The target is prophage pi2 protein 07 from Sporolactobacillus: MENVQIILNEKFLQAEVQKLIRAEMVWWHMDDLRAKTGKSQNWLKDNILYQPRFRKELETFTHFPESQGDKWCFIADKMEQFLKLHFRDIFVQEECKVRRLG

The starting antibody Fv, with heavy (HC) and light (LC) chains each numbered sequentially: VH: EVQLVQSGGGLVKPGGSLRLSCAASGISLSDSVLSWVRQAPGKGLEWVSVIQDSGKTYYADSVKGRFTISRDNSKNTLYLQMNSLRAEDTAVYYCARYSFGYRGAPSIAYWGQGTLVTVSS VL: DIQMTQSPSSLSASVGDRVTITCRASQSISDSLNWYQQKPGKAPKLLIYAASRLQSGVPSRFSGSGSETEFTLTISSLHPDDFATYYCQQTYDTSRLTFGQGTKVEIK

Modelled complex:
Amino acid sequence: MENVQIILNEKFLQAEVQKLIRAEMVWWHMDDLRAKTGKSQNWLKDNILYQPRFRKELETFTHFPESQGDKWCFIADKMEQFLKLHFRDIFVQEECKVRRLG
Amino acid sequence: EVQLVQSGGGLVKPGGSLRLSCAASGISLSDSVLSWVRQAPGKGLEWVSVIQDSGKTYYADSVKGRFTISRDNSKNTLYLQMNSLRAEDTAVYYCARYSFGYRGAPSIAYWGQGTLVTVSS
Amino acid sequence: DIQMTQSPSSLSASVGDRVTITCRASQSISDSLNWYQQKPGKAPKLLIYAASRLQSGVPSRFSGSGSETEFTLTISSLHPDDFATYYCQQTYDTSRLTFGQGTKVEIK
């Protein structure tokens, strides 16, 4: 009987553990939002977090940093719902900006 | 103490070029929303251009295609390259850094001292 | 584009007067409205952001109100230091951060 030994490297295991942790988190920080969306912090700020049309909704589940060292914090379930609900609205603004330039 | 110190203004003939500089101290311009705002003699404030956190840029119609906003994070400096200058571009130019205060609301909390650009034959 | 219209264009007032300046937007801008004060030869100074939030260090005699399309800056009791030109700015369209044309407050 041949034994097969699977060697797990630390980087692979850490990546899989991080996926599981994010699935269970109640609060997200910016790194979690970046991982979930595949977008940079600056893209998220320009297109979502600092967009006035979203501010009234975002402020019900988002902590906006207000001083040096203060970090973004989101209620995970609410942010996920927001991203799904507003997907087209987020990219419609981007399309509008492109047409105005062009 | 936060300061935005401007340079690069002056007198230039129509069709000429200038580059305005705005060097910051006491505050970072990296990952910031920054604008140029101008004011013609005896007139009101006119927004000219913005560079967003991501580096995306936008321009007023009156300057689009002639002016270029940019930032050098290593020098903590904002620039405005002005080409094909016209008499109507004569103004005091202010650099502006936005702050994001109460629940992410943007406002210009920091202004440069202003630099005069005169476009005249 | 979102056009910002201020009224009046100028006014004369005495120390101690209550002064009211109006800014109207050509479309709804929620509360994305800032007020600035500018004195001759100086850069503008932020007074009010998000329609009604007083900037740190600004005297409490300044207040802002309004939403959507109509906004008001009020100086409850005018001080000698308040003779200046006041500008509103919309930040709703983050790609075009336009100003009103200004209101000059002069000593009577």

All structures and binding effects here are computed rather than measured, and they may be mistaken.

What does LC T91→A, in CDR-L3, do to binding strength? Predicted binding strength increases. Threonine and alanine both only graze target P52, but their surroundings change: HC P106 comes to rest against that proline, while LC T94 loses its hydrogen bond to target Q51. The benefit may therefore be indirect, arising from how the loops settle. This variant becomes the incumbent, the best design so far and the basis for the next trial.

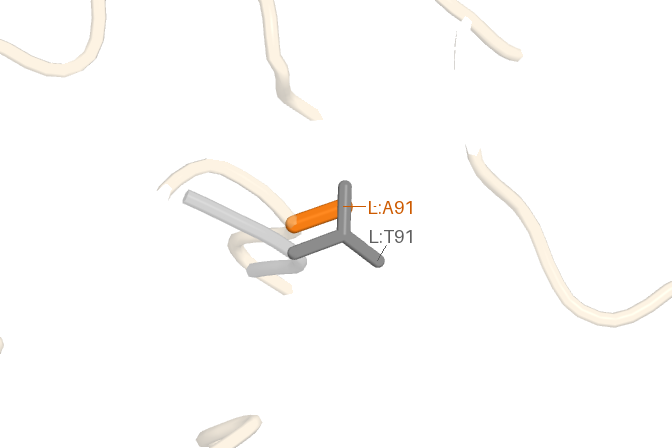
LC T91→A, with the old side chain gray and the new one orange; target residues, blue in close-ups, are too distant to appear here. Only one of the repeated predictions is pictured each time, with dashes for its possible hydrogen bonds; the description keeps to bonds found in a majority of the models.

Suppose someone swaps in LC S32→Y, in CDR-L1. Would that be an upgrade? No, it is a large predicted downgrade. The serine lightly touches target P52, and with tyrosine the complex cannot be modelled with confidence, so there are no new contacts to explain the loss. The incumbent stays.

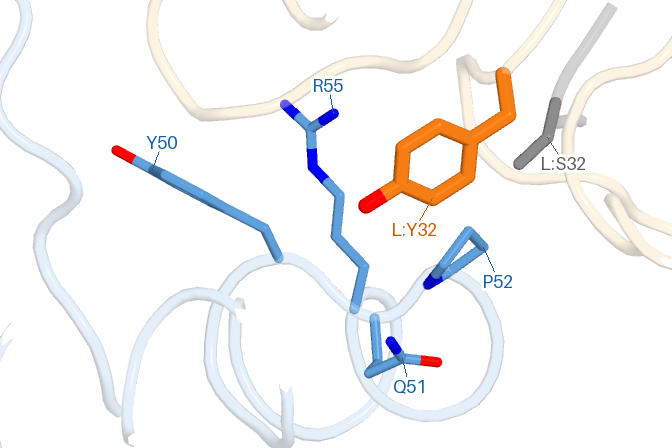
LC S32→Y beside target Y50, Q51, P52 and R55.

True or false: a variant combining HC D53→M, LC S32→Y and LC D93→E binds about as well as the incumbent? False; it is predicted to bind better. In CDR-H2, HC D53 holds its negative charge close to target D46. Methionine removes that likely repulsion, keeps the backbone hydrogen bonds to target N42 and D46, and extends the packing from N42 to K45, D46 and Y50. A long, neutral side chain plausibly suits this helix face.

LC Y32 now lies against target P52 and R55 and hydrogen bonds to the arginine, while LC E93 finds no lasting partner. HC P106 slips off target P52, and LC Y92 off target R53. No single substitution can take the credit, but notice that a tyrosine that fares badly alone is accommodated in this company. All three carry forward.

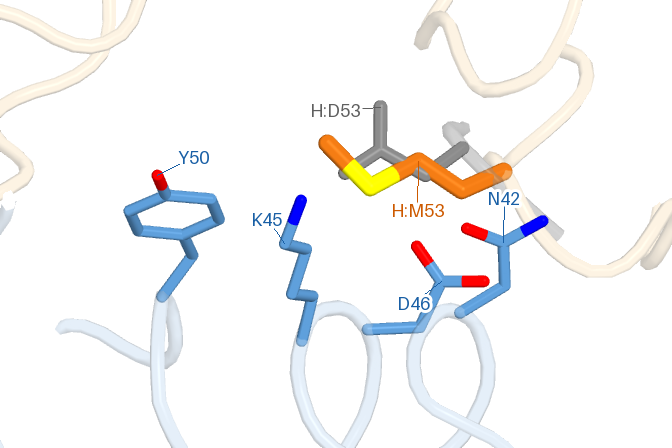
HC D53→M with target N42, K45, D46 and Y50.

Does HC G104→R, in CDR-H3, gain or lose affinity? Neither; computed affinity is about unchanged. Where glycine skims target Y50 and F64, arginine presses against both and forms a salt bridge with target E59. The pose shifts, and LC Y92 regains target R53. However, HC R104 and HC R103 both end up near the positive charge of target R55, which may cancel the gains. The incumbent keeps its glycine.

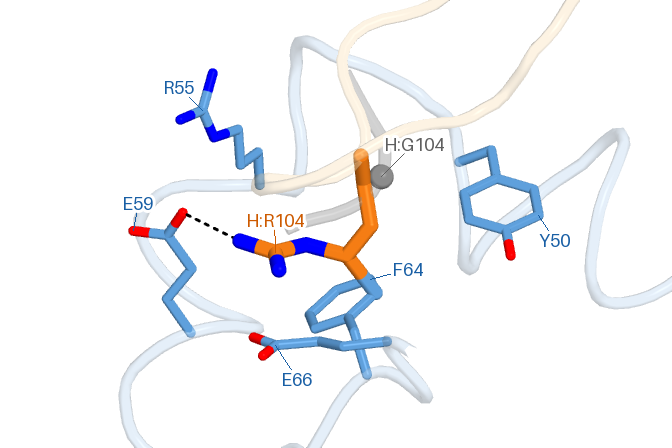
HC G104→R among target Y50, R55, E59, F64 and E66.

Is LC R96→S, in CDR-L3, tolerated without loss of affinity? Yes, and predicted affinity even improves. Neither residue makes steady contact with the target, yet the pose shifts and HC R103 now packs against target R55. Removing a bulky, charged side chain may let the antibody seat itself better, though the contacts do not establish this. The serine joins the incumbent.

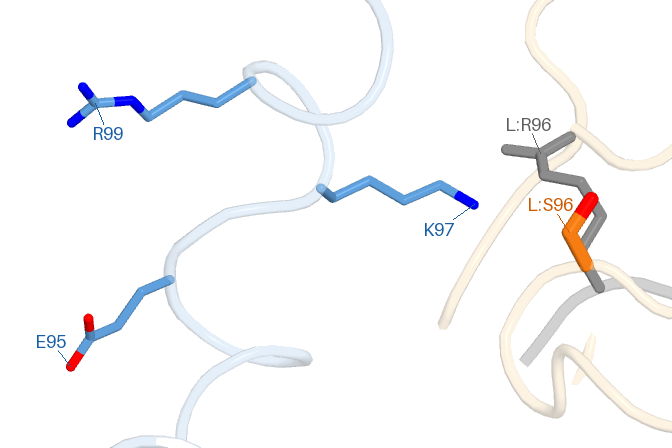
LC R96→S with target E95, K97 and R99.

How do HC G104→P, LC Y32→R and LC Y92→W together affect binding strength? It falls sharply in the prediction. In the incumbent, both tyrosines lean on target P52, LC Y32 also engages target R55, and HC G104 brushes target Y50 and F64. The variant yields no reliable pose. Proline could constrain CDR-H3, arginine could repel target R55, and tryptophan could crowd target P52, but this trial cannot separate those possibilities. None is kept.

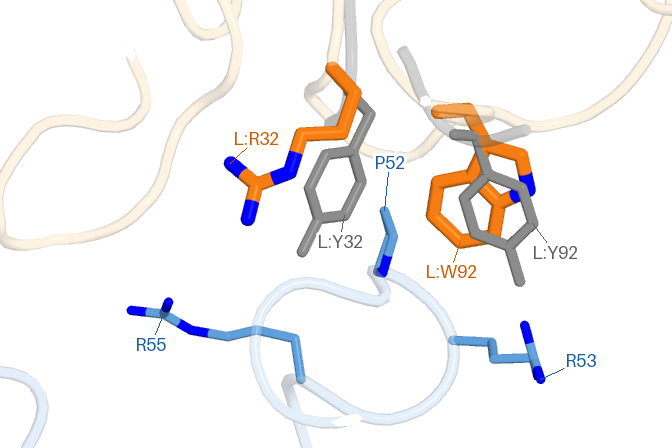
LC Y32→R and LC Y92→W near target P52, R53 and R55.

Would swapping in LC A91→V be an upgrade? Yes, a predicted upgrade. Like alanine, valine makes only glancing contact with target P52, so the contacts do not explain the gain. Valine is about the size of the original threonine but lacks its hydroxyl. Since alanine and valine each bring an improvement, this CDR-L3 position may favor nonpolar character more than small size. Valine carries forward.

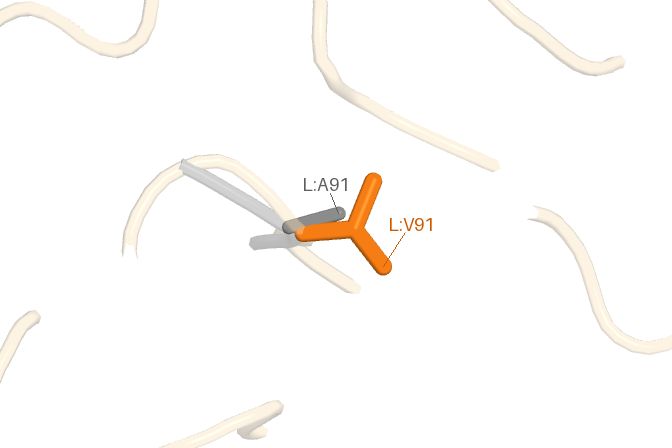
LC A91→V, with no target residue close enough to show.

The HC T57→D variant and the incumbent bind about equally: true or false? True, as modelled. This CDR-H2 position has no persistent target contact with either side chain, so the added negative charge appears to have nothing to pair with. Threonine stays.

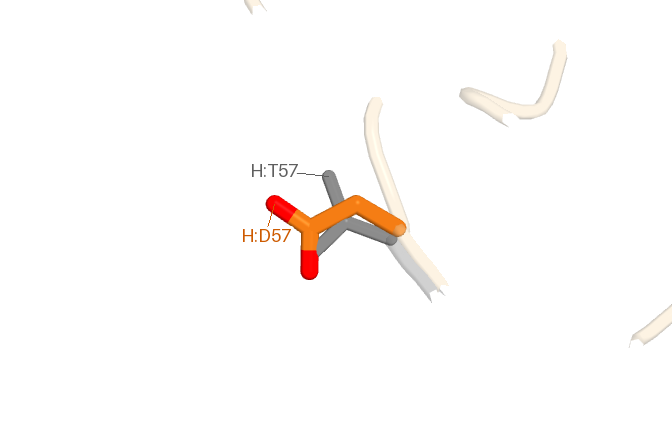
HC T57→D, with no target residue within drawing range.

Is affinity gained or lost with HC Y58→F, LC Y32→N and LC T94→K? A great deal of predicted affinity is lost. HC Y58 packs against target Q93 and hydrogen bonds to it; phenylalanine, lacking the hydroxyl, does neither. LC N32 still touches target P52 but trades packing against target R55 for a hydrogen bond. LC T94 hydrogen bonds to target Q51 and rests on P52, whereas lysine lies along Q51 and reaches the backbone of target D46.

Elsewhere, LC Y92 leaves target P52. HC R103 gains a backbone hydrogen bond to target R55 but loses its packing there and its salt bridge with target E66. The new polar contacts seem a poor exchange for what is given up, although the blame cannot be divided among the substitutions. The incumbent stands.

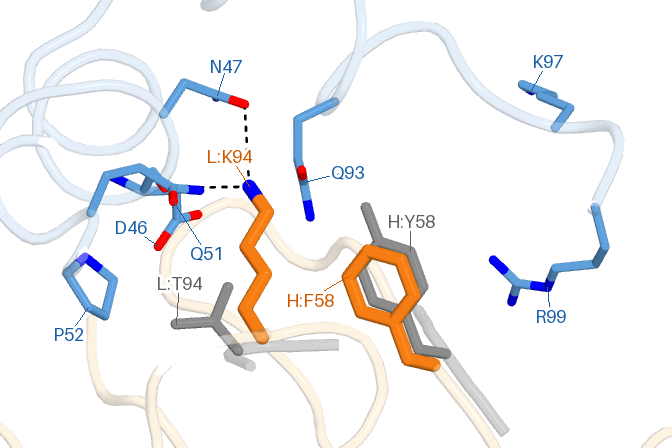
LC T94→K and HC Y58→F, with target residues including D46, Q51, P52 and Q93.

Can CDR-H3 take HC Y102→F without losing affinity? Yes, with computed affinity essentially unchanged. A faint contact with target R55 gives way to a faint one with target E66, and HC Y58 picks up packing against target K97. The hydroxyl seems to contribute little here, and the substitution is not adopted.

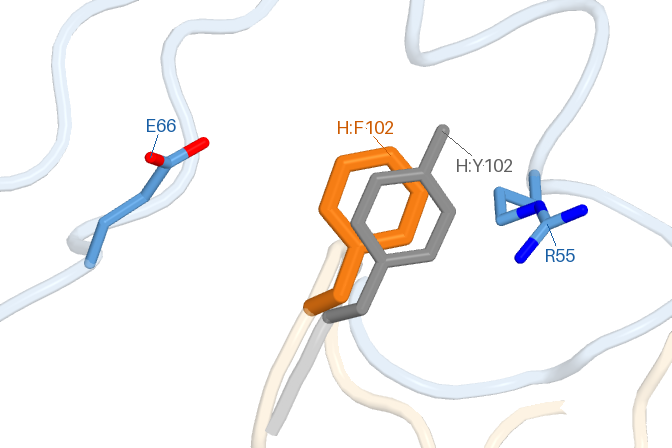
HC Y102→F near target R55 and E66.

What is the impact of HC T57→L on binding strength? Predicted binding strength decreases. Leucine, like threonine, has no steady target contact, but its neighbors rearrange. HC Q52 and HC M53 stop packing against target D46, and HC M53 loses its backbone hydrogen bond to target N42. New packing by HC S54, Y58 and Y102, against target D46, K97 and R55 respectively, does not compensate. Given that aspartate is tolerated here, a larger, greasier side chain may disturb how CDR-H2 sits. Threonine is retained.

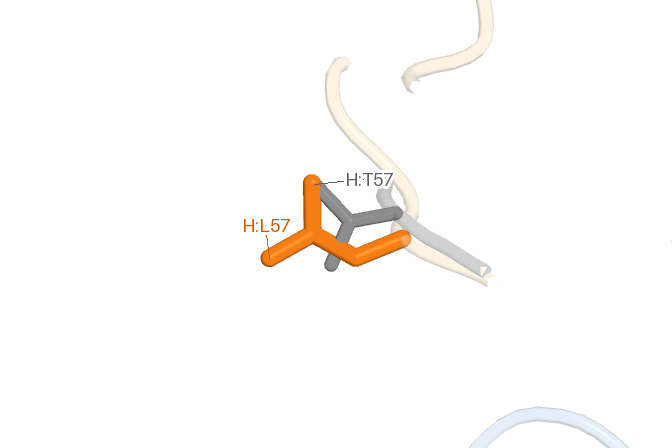
HC T57→L, with no target residue near enough to be drawn.

Suppose LC Y92→G goes into CDR-L3. Is that an upgrade? No, it is modelled as a downgrade. The tyrosine rests against target P52, which glycine can scarcely reach. Aromatic rings pack well against proline, so losing that surface is a likely cause, and glycine may also loosen the loop. The incumbent keeps its tyrosine.

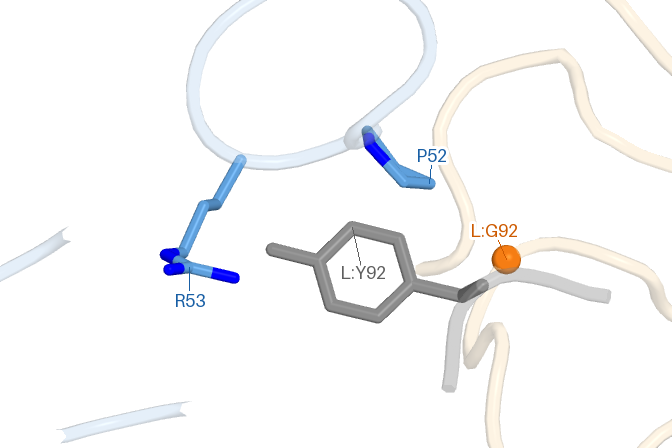
LC Y92→G beside target P52 and R53.

True or false: HC M53→P, HC R103→Y and LC Y32→D together leave binding about where it is? False; predicted binding is far worse. The antibody adopts a different pose. HC residue 53 leaves the target's N42 to Y50 stretch for I75 and K78. HC residue 103 gives up its salt bridges with target E59 and E66, instead touching target D70 and making a backbone hydrogen bond with K71. LC residue 32 abandons target P52 and R55 for a salt bridge with K71. Altering several contact regions at once probably undermines the original fit, and plausible contacts elsewhere do not make up for it. All three are discarded.

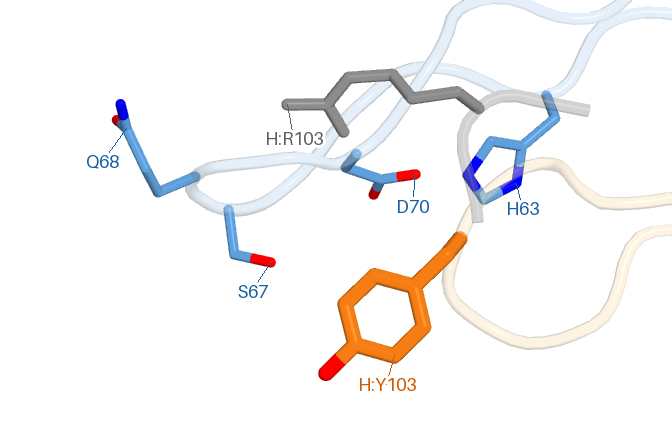
HC R103→Y, with the old binder laid onto the new pose, near target H63, S67, Q68 and D70.

Does the reversion LC Y32→S gain or lose affinity? Neither; expected affinity is about the same. Serine still packs against target P52, although the packing with target R55 goes, as does the salt bridge from HC R103 to target E66. The tyrosine is thus dispensable in this background, which hints that its companions mattered more when it arrived with HC M53 and LC E93. With nothing gained, LC Y32 remains.

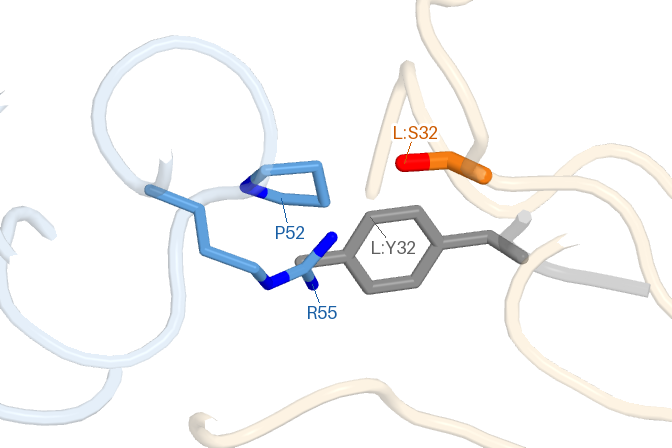
LC Y32→S with target P52 and R55.

Is HC S54→R, in CDR-H2, tolerated without loss of affinity? No, predicted affinity drops. Serine touches target N42 and hydrogen bonds to target D46 through both backbone and side chain. Arginine keeps the backbone bond and adds packing against target W43, but the side-chain bond disappears, along with the backbone bond from HC M53 to target N42. No salt bridge with target D46 forms, suggesting that a well-placed small hydroxyl serves better here than a long, oppositely charged side chain. The incumbent stays.

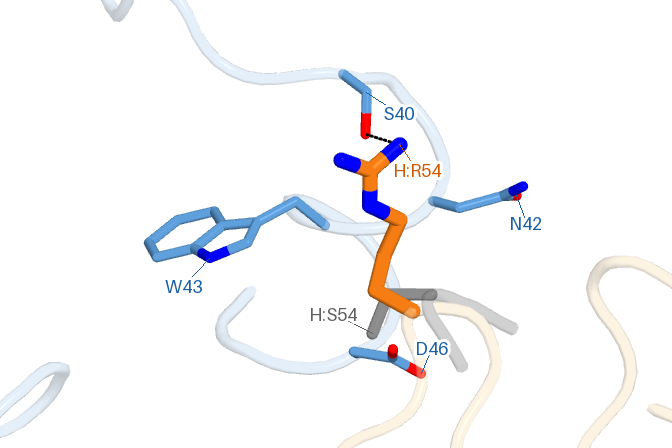
HC S54→R among target S40, N42, W43 and D46.

The best design overall carries HC D53→M with LC S32→Y, T91→V, D93→E and R96→S. It has a confidently modelled interface and is predicted to bind far better than the starting design.

Its sequence is: VH: EVQLVQSGGGLVKPGGSLRLSCAASGISLSDSVLSWVRQAPGKGLEWVSVIQMSGKTYYADSVKGRFTISRDNSKNTLYLQMNSLRAEDTAVYYCARYSFGYRGAPSIAYWGQGTLVTVSS VL: DIQMTQSPSSLSASVGDRVTITCRASQSISDYLNWYQQKPGKAPKLLIYAASRLQSGVPSRFSGSGSETEFTLTISSLHPDDFATYYCQQVYETSSLTFGQGTKVEIK

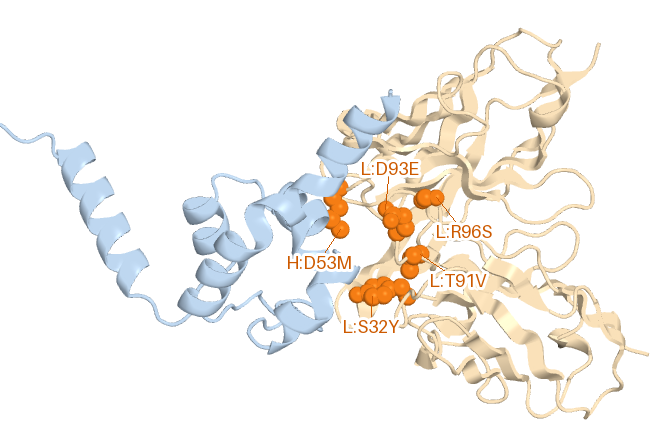
The whole final complex, with the target pale blue, the binder pale orange and the side chains that differ from the start as orange spheres.

So what does this target want from a binder? Along the target helix bearing N42, D46 and Y50, the predictions favor a closely fitted CDR-H2, with a small hydrogen-bonding serine at HC 54 and, probably, a neutral packing side chain such as methionine at HC 53. Around target P52, they favor an aromatic ring at LC 92, while LC 32 can be tyrosine or serine in the final background. Away from close contact, they prefer nonpolar valine at LC 91 and serine over arginine at LC 96.

Other modelled contacts look worth preserving, though none is tested alone: positive HC R103 with target E59 and F64, negative LC D31 with target R55, aromatic HC F100 against target Y50, and the hydrogen bonds from HC Y58 to target Q93 and from LC T94 to target Q51.

The predictions disfavor arginine at HC 54, leucine at HC 57, glycine at LC 92, and the combinations that replace several established contacts at once. They also give no automatic reward for an extra salt bridge, as HC R104 shows beside the like charge of target R55.